The target was the GGDEF domain of cyclic di-GMP phosphodiesterase PA2567 from Pseudomonas aeruginosa.

Target sequence: GALTVIAADLLPLALLNTIIRTLGYPFSNDLMLEARDRIRAELPDFTLYKISPTRFGLLLPRQQQEETESVCLRLLRAFESPVVCRGIPIKANVGLGVLPLADDTLDGDQDWLRLVVSAADDARDRGVGWARYNPP

Starting antibody Fv, each chain numbered sequentially: VH: QVQLVQSGAEVKKPGASVKVSCKGSGYTFTDYYMHWVRQAPGQRLEWIGEIDPEDGETKYNQKFKGRVTLTVDISASTAYMELSSLRSEDTAVYYCARGSWRLSPSQFSIWGQGTLVTVSS VL: DVVMTQSPLSLPVTPGEPASISCRSSQSLEHPIINTPLNWYLQKPGQSPQLLIYGGEVRASGVPDRFSGSGSGTDFTLKISRVEAEDVGVYYCMQSLQAPHTFGQGTKVEIK

Modelled complex:
Amino acid sequence: GALTVIAADLLPLALLNTIIRTLGYPFSNDLMLEARDRIRAELPDFTLYKISPTRFGLLLPRQQQEETESVCLRLLRAFESPVVCRGIPIKANVGLGVLPLADDTLDGDQDWLRLVVSAADDARDRGVGWARYNPP
Amino acid sequence: QVQLVQSGAEVKKPGASVKVSCKGSGYTFTDYYMHWVRQAPGQRLEWIGEIDPEDGETKYNQKFKGRVTLTVDISASTAYMELSSLRSEDTAVYYCARGSWRLSPSQFSIWGQGTLVTVSS
Amino acid sequence: DVVMTQSPLSLPVTPGEPASISCRSSQSLEHPIINTPLNWYLQKPGQSPQLLIYGGEVRASGVPDRFSGSGSGTDFTLKISRVEAEDVGVYYCMQSLQAPHTFGQGTKVEIK
């Protein structure tokens, strides 16, 4: 394909909601900014997008698609250490979804986003770290 | 810059009470729990209790059986520990320590210099 | 109460060599949000304790990278990759998962 999308799901939504109730919305925003900064520091050559309150996306162009597994492993290793926010060491529970895109899927709507996010949620829920979306 | 400064050493007789102060500076006093820890000669550190300066809520180590009272004076950015019915085994250095921002568990990042309390007959 | 047990209790070292201190808790220190609430402190002779490691593995501000913390569940380790003369003192682990927060017995590190 022309692009590969990696969706990084940093923690379960239920845990985010617990953080918000306990520490407040501004803390949760700062936490996600700390996580963003860690991803940028680890992967400065890749464009990073915010997808949702707990998710980031990375785009790997054609010439870098063979790096997909290496990027996933680097992200997983980067989040083995806690994310420190306001001195509080928050543990991450990362899941990564991988979706190769063909040129014709670039003309579609947001369906590819739903698929890659689903793969990320599945990878984290199954505890396998990362997973490629596997169509039936 | 961030510091905790405690009151000076005390010598007390058994049965008396002692009140140790701990003044915090360089940070927002009400954002962090204040903890108290003691160390008897040659012994390990021992947690006494904690207080939330925002609302005065406390939690105590049951070992002290209601002999300890923790209070704060927010306007003075000062925490107090009062220990009553003193015994010779209460001879120790008493420390205040700043806890985590609004959340337990705590990491005690800043400690006072310690206050020696000597209980002798 | 959660009992914290350290070993060894006395650790004579030669400067430049590595050192390792073990800490075991009587129950798991897992927390749903916070990374392992296990802290390490150093009390240098005549001084107040100072925080070295929190969250099991996070170095406190200003702590040299020769100090590292590891472990999970009930077993934890503090390592000093190359001991310096200023590292002498008593090292304590502490759990902060639940009250009463409890410390280990201490490990006295001294130059032999």

All structures and changes in binding came from computation, not measurement.

## Round 1

Light-chain p.Pro32Val + p.Ile33Gln + p.Asn35Leu made predicted binding far weaker. In the parent, here the starting antibody, CDR-L1 Ile33 lay against the target's helical Leu15, Thr18 and Ile19, and Asn35 against target Pro82, Pro89 and Lys91. The mutant could not be placed reliably. Polar glutamine may have suited the largely hydrophobic helix patch poorly, but its effect was not isolated.

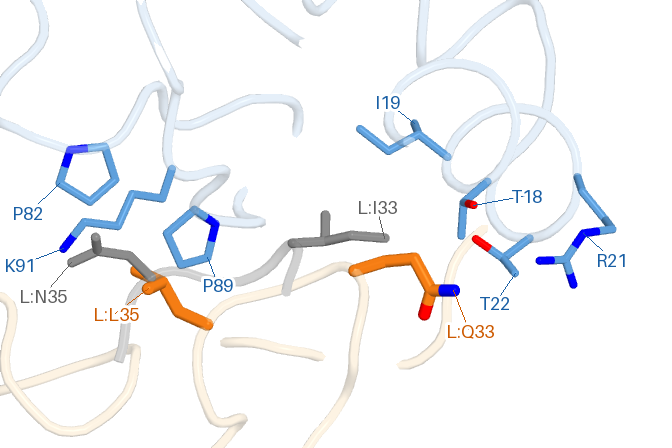
Light-chain p.Ile33Gln + p.Asn35Leu, with old side chains gray, new ones orange, and target residues including Ile19, Pro89 and Lys91 blue. These views use one predicted model apiece and draw its polar contacts as dashes; the discussion ignores those that don't recur across predictions.

## Round 2

With light-chain p.Ile33Asn + p.Ile34Asp + p.Val58Met, computed binding went down sharply, and no dependable pose emerged. Ile34 had touched target Pro89, and Val58 target Pro82 and Val84. Exchanging two isoleucines for polar and charged residues plausibly cost hydrophobic contact.

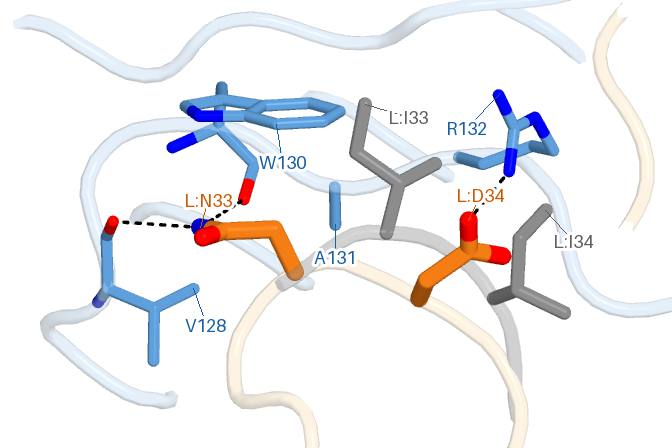
Light-chain p.Ile33Asn + p.Ile34Asp near target Val128, Trp130 and Arg132, with the parent overlaid on the new pose.

## Round 3

Heavy-chain p.Trp101Tyr + p.Gln107His + light-chain p.Ile34Val was predicted to be harmless. Tyr101 kept tryptophan's contacts with target Phe27 and Ile88, lost Leu23, and hydrogen-bonded to Arg86. His107 still bonded to the target's Gly87 backbone and Val34 still met Pro89, but light-chain Glu30 lost its salt bridge to target Lys91. Gains and losses may have cancelled, and the parent stayed.

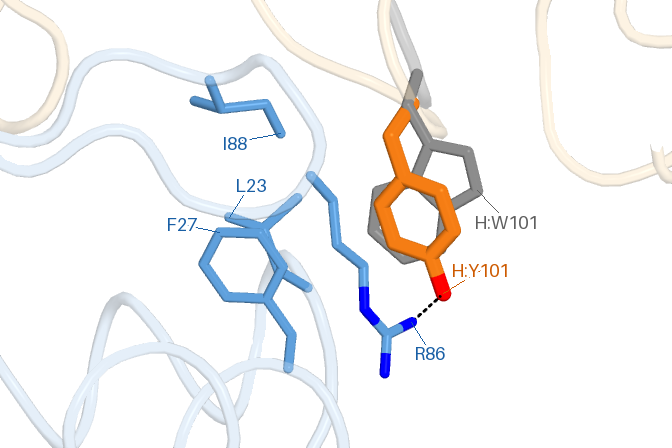
Heavy-chain p.Trp101Tyr with target Leu23, Phe27, Arg86 and Ile88.

## Round 4

Light-chain p.Pro32Leu + p.Ile33His + p.Asn35Met was predicted to impair binding severely. Pro32 had only grazed target Leu15 and Lys91, though its rigidity might have positioned Ile33 and Asn35. Without a trustworthy pose, the cause remained open.

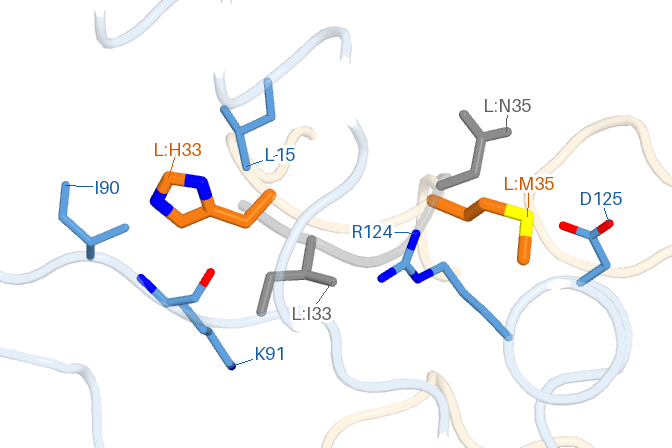
Light-chain p.Ile33His + p.Asn35Met near target Leu15, Ile90 and Lys91, with the parent overlaid on the new pose.

## Round 5

The modelled interaction got much weaker with heavy-chain p.Trp101Thr + light-chain p.Ile34Val + p.Tyr54Thr. Trp101 had covered target Leu23, Phe27 and Ile88, while framework Tyr54 rested on target Pro89. Small threonines probably could not replace those aromatic surfaces, although the new pose was too uncertain to tell.

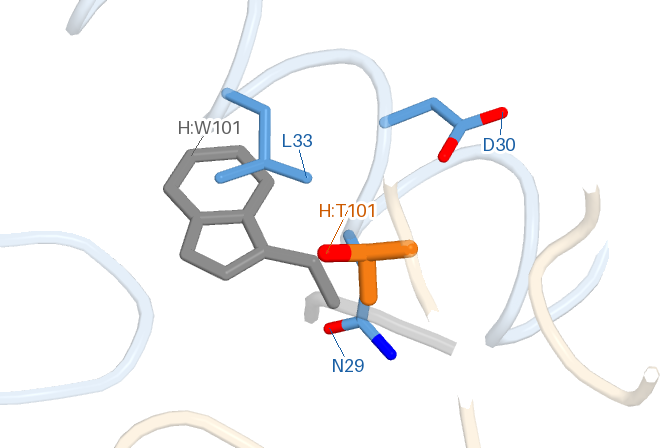
Heavy-chain p.Trp101Thr near target Asn29, Asp30 and Leu33, with the parent overlaid on the new pose.

## Round 6

Alone, heavy-chain p.Trp101Tyr left predicted binding about the same and was not kept. The smaller ring again gave up target Leu23 and hydrogen-bonded to Arg86, apparently an even trade.

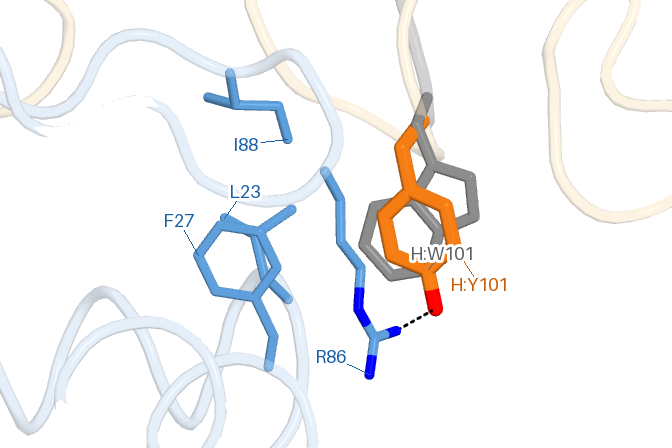
Heavy-chain p.Trp101Tyr beside target Leu23, Phe27, Arg86 and Ile88.

## Round 7

Light-chain p.Asn35Met was predicted to be very harmful. Asn35 had touched target Pro82, Pro89 and Lys91, with a backbone-to-backbone hydrogen bond to Pro89. Methionine could in principle make that bond too, so the contacts did not explain why no reliable pose remained.

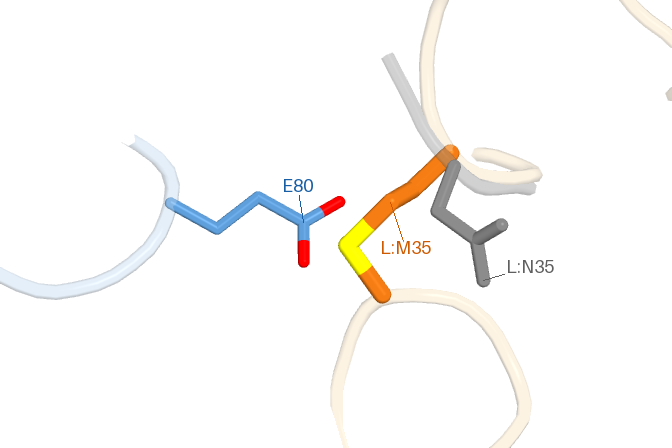
Light-chain p.Asn35Met near target Glu80, with the parent overlaid on the new pose.

## Round 8

Computed binding fell steeply with heavy-chain p.Leu103Val + light-chain p.Ile33Phe + p.Val58Met. Leu103 had no lasting target contact, whereas Ile33 and Val58 both sat against the target. The pose became uncertain although all replacements were hydrophobic, suggesting that shape also mattered.

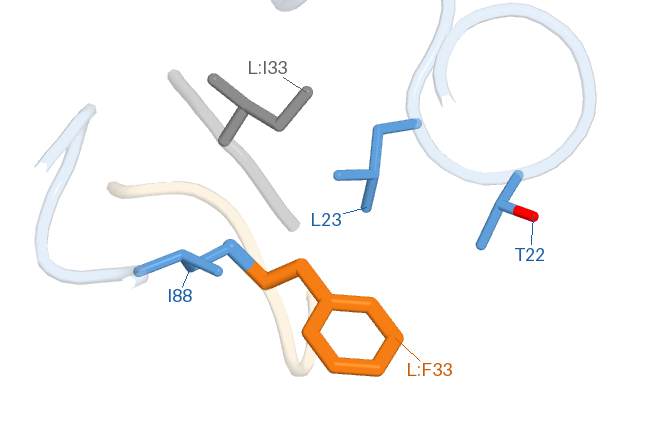
Light-chain p.Ile33Phe near target Thr22, Leu23 and Ile88, with the parent overlaid on the new pose.

## Round 9

Heavy-chain p.Trp101Tyr + p.Ser109Gly + light-chain p.Thr36Asn was predicted to improve binding, and this design became the parent. Tyr101 made the same contacts as in round 6, and neither other position steadily touched the target before or after. Since tyrosine alone had been neutral, the gain seemed to need at least one of those two mutations, perhaps acting through loop shape.

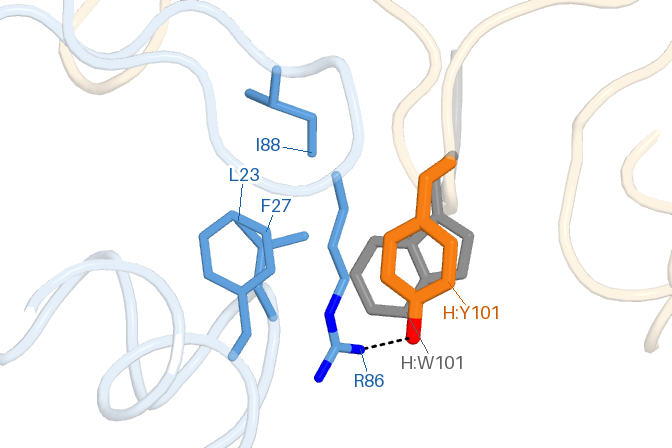
Heavy-chain p.Trp101Tyr among target Leu23, Phe27, Arg86 and Ile88.

## Round 10

Predicted binding was weaker with heavy-chain p.Ser100Pro + p.Gln107His + light-chain p.Ile34Val. His107 and Val34 preserved the old contacts, and Pro100 newly reached target Gly87 and Ile88. Heavy-chain Tyr101 gained target Leu23 but lost Ile88 and the Arg86 hydrogen bond, so proline may have displaced its neighbour.

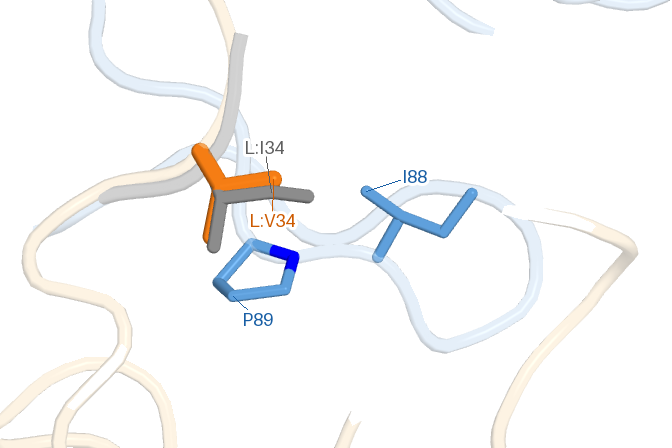
Light-chain p.Ile34Val beside target Ile88 and Pro89.

## Round 11

The modelled interaction got stronger with heavy-chain p.Asp55Asn + p.Gln107His + light-chain p.Ile34Val, and all were carried forward. His107 kept the bond to target Gly87, and Val34 the contact with target Pro89. Position 55 lost a negative charge but had no steady target contact in either form, leaving the gain unexplained by contacts.

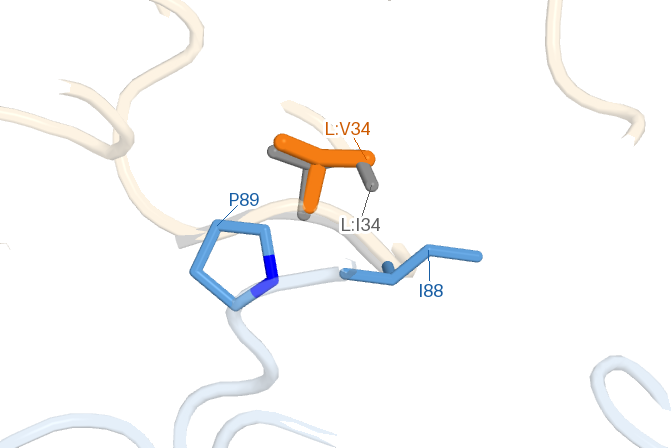
Light-chain p.Ile34Val with target Ile88 and Pro89.

## Round 12

Heavy-chain p.Tyr101Gln + light-chain p.Val34Trp + p.Asn35Phe was predicted to be harmful. Gln101 merely brushed target Arg86, losing tyrosine's ring contacts and hydrogen bond. Trp34 left target Pro89 for Leu23, Ile88 and Ile90, while Phe35 retained asparagine's contacts. Among other shifts, heavy-chain His107 lost its bond to target Gly87. Either the missing ring at 101 or the bulk at 34 could have contributed.

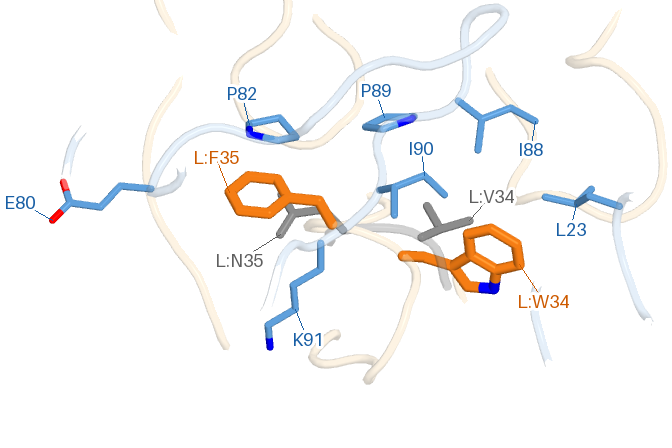
Light-chain p.Val34Trp + p.Asn35Phe with target residues including Leu23, Pro82, Ile88 and Pro89.

## Round 13

Computed binding went down with heavy-chain p.Ser104Gly + light-chain p.Asn36Asp + p.Glu57Ser. Only Glu57 had steadily touched the target, at Pro82, and the shorter serine did not. CDR-L1 regained backbone hydrogen bonds to target Lys91, but CDR-H3 lost contacts with target Phe27, Gly87 and Ile88. The losses apparently outweighed the gains.

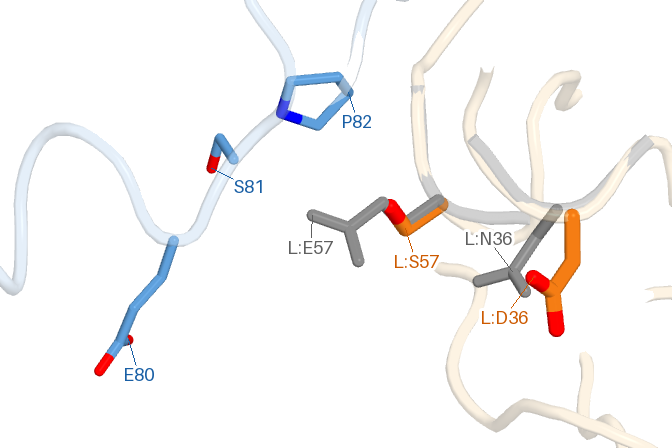
Light-chain p.Asn36Asp + p.Glu57Ser with target Glu80, Ser81 and Pro82.

## Round 14

Heavy-chain p.Tyr33Phe made little difference to predicted binding, and the parent stayed. Neither ring at this CDR-H1 position held a target contact, consistent with a dispensable hydroxyl.

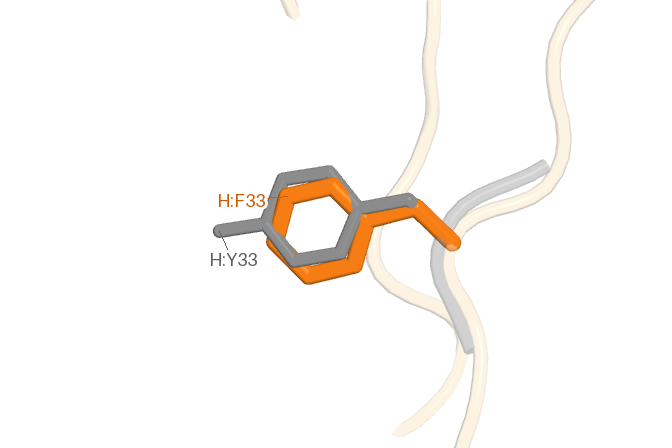
Heavy-chain p.Tyr33Phe, with no target residue close enough to draw.

## Round 15

Heavy-chain p.Pro105Val was predicted to be helpful and joined the parent. Neither residue made a persistent target contact. Removing proline's backbone constraint may have let CDR-H3 settle more favourably.

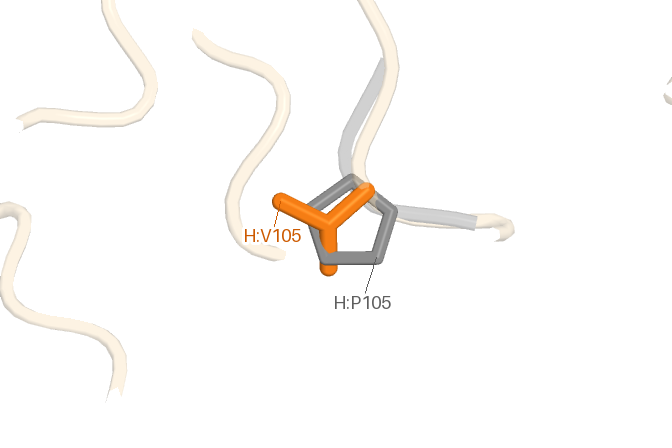
Heavy-chain p.Pro105Val, with no target residue within drawing range.

## Round 16

With light-chain p.Asn35Trp, computed binding was essentially unchanged, so asparagine stayed. Tryptophan preserved the contacts with target Pro82, Pro89 and Lys91, including the backbone hydrogen bond. Size alone therefore seemed unlikely to explain methionine's result in round 7, though the parents differed.

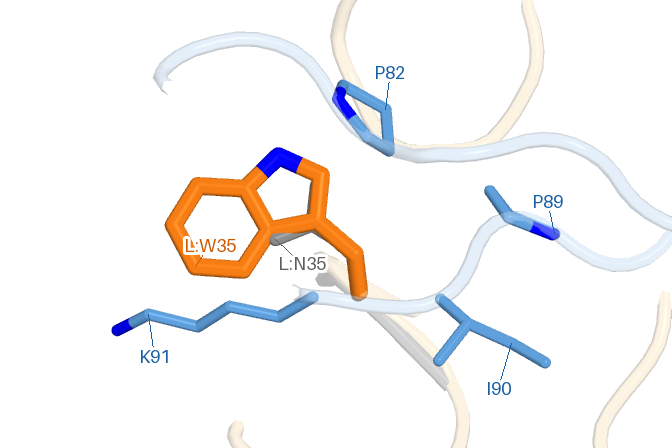
Light-chain p.Asn35Trp beside target Pro82, Pro89, Ile90 and Lys91.

## Round 17

Heavy-chain p.Ser104Gly + p.Val105Pro + light-chain p.His101Leu made the modelled interaction far weaker. None of these positions steadily touched the target before or after. Yet heavy-chain Tyr101 lost target Ile88, and light-chain Ile33 and Asn35 lost packing against target Ile90 and Pro89, respectively. The damage was presumably indirect, and may have come partly from reversing round 15.

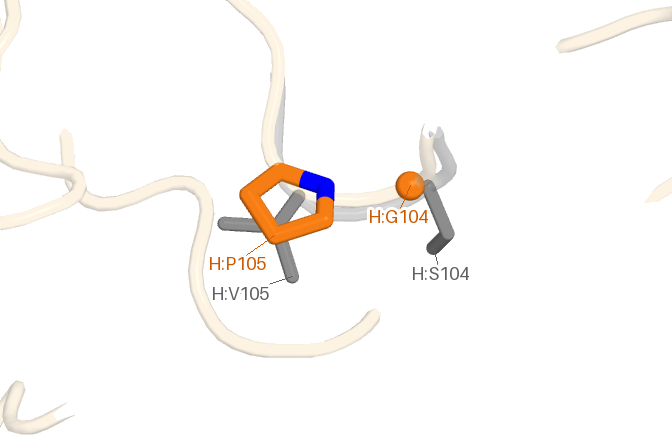
Heavy-chain p.Ser104Gly + p.Val105Pro, with no target residue near enough to show.

## What the predictions favoured

The best design came from round 15, with predicted binding far stronger than at the start and a confidently modelled interface. It carried heavy-chain p.Asp55Asn + p.Trp101Tyr + p.Pro105Val + p.Gln107His + p.Ser109Gly and light-chain p.Ile34Val + p.Thr36Asn.

Final sequence: VH: QVQLVQSGAEVKKPGASVKVSCKGSGYTFTDYYMHWVRQAPGQRLEWIGEIDPENGETKYNQKFKGRVTLTVDISASTAYMELSSLRSEDTAVYYCARGSYRLSVSHFGIWGQGTLVTVSS VL: DVVMTQSPLSLPVTPGEPASISCRSSQSLEHPIVNNPLNWYLQKPGQSPQLLIYGGEVRASGVPDRFSGSGSGTDFTLKISRVEAEDVGVYYCMQSLQAPHTFGQGTKVEIK

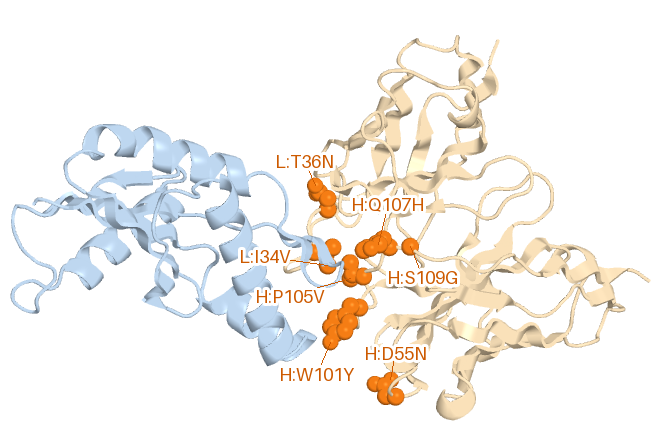
The final complex, with the target pale blue, the binder pale orange and mutated side chains as orange spheres.

On the heavy chain, the predictions favoured an aromatic residue at 101 against target Phe27 and Ile88, with tyrosine also bonding to Arg86. Heavy-chain Leu103 added hydrophobic contact with target Leu23 and Ile88. Valine was preferred to proline at heavy-chain 105, despite having no steady contact.

On the light chain, they favoured keeping Ile33 against target Thr18, Ile19, Thr22 and Ile90. Valine or isoleucine at light-chain 34, along with Tyr54, covered target Pro89, while light-chain Glu57 and Val58 met target Pro82. Light-chain 35 supplied a backbone bond to target Pro89 as either asparagine or tryptophan.

The predictions argued against methionine at light-chain 35. Less certainly, because those mutations came in groups, they also disfavoured polar or aromatic replacements for light-chain Ile33, charge or bulk at light-chain 34, proline at heavy-chain 100, and losing the ring at heavy-chain 101.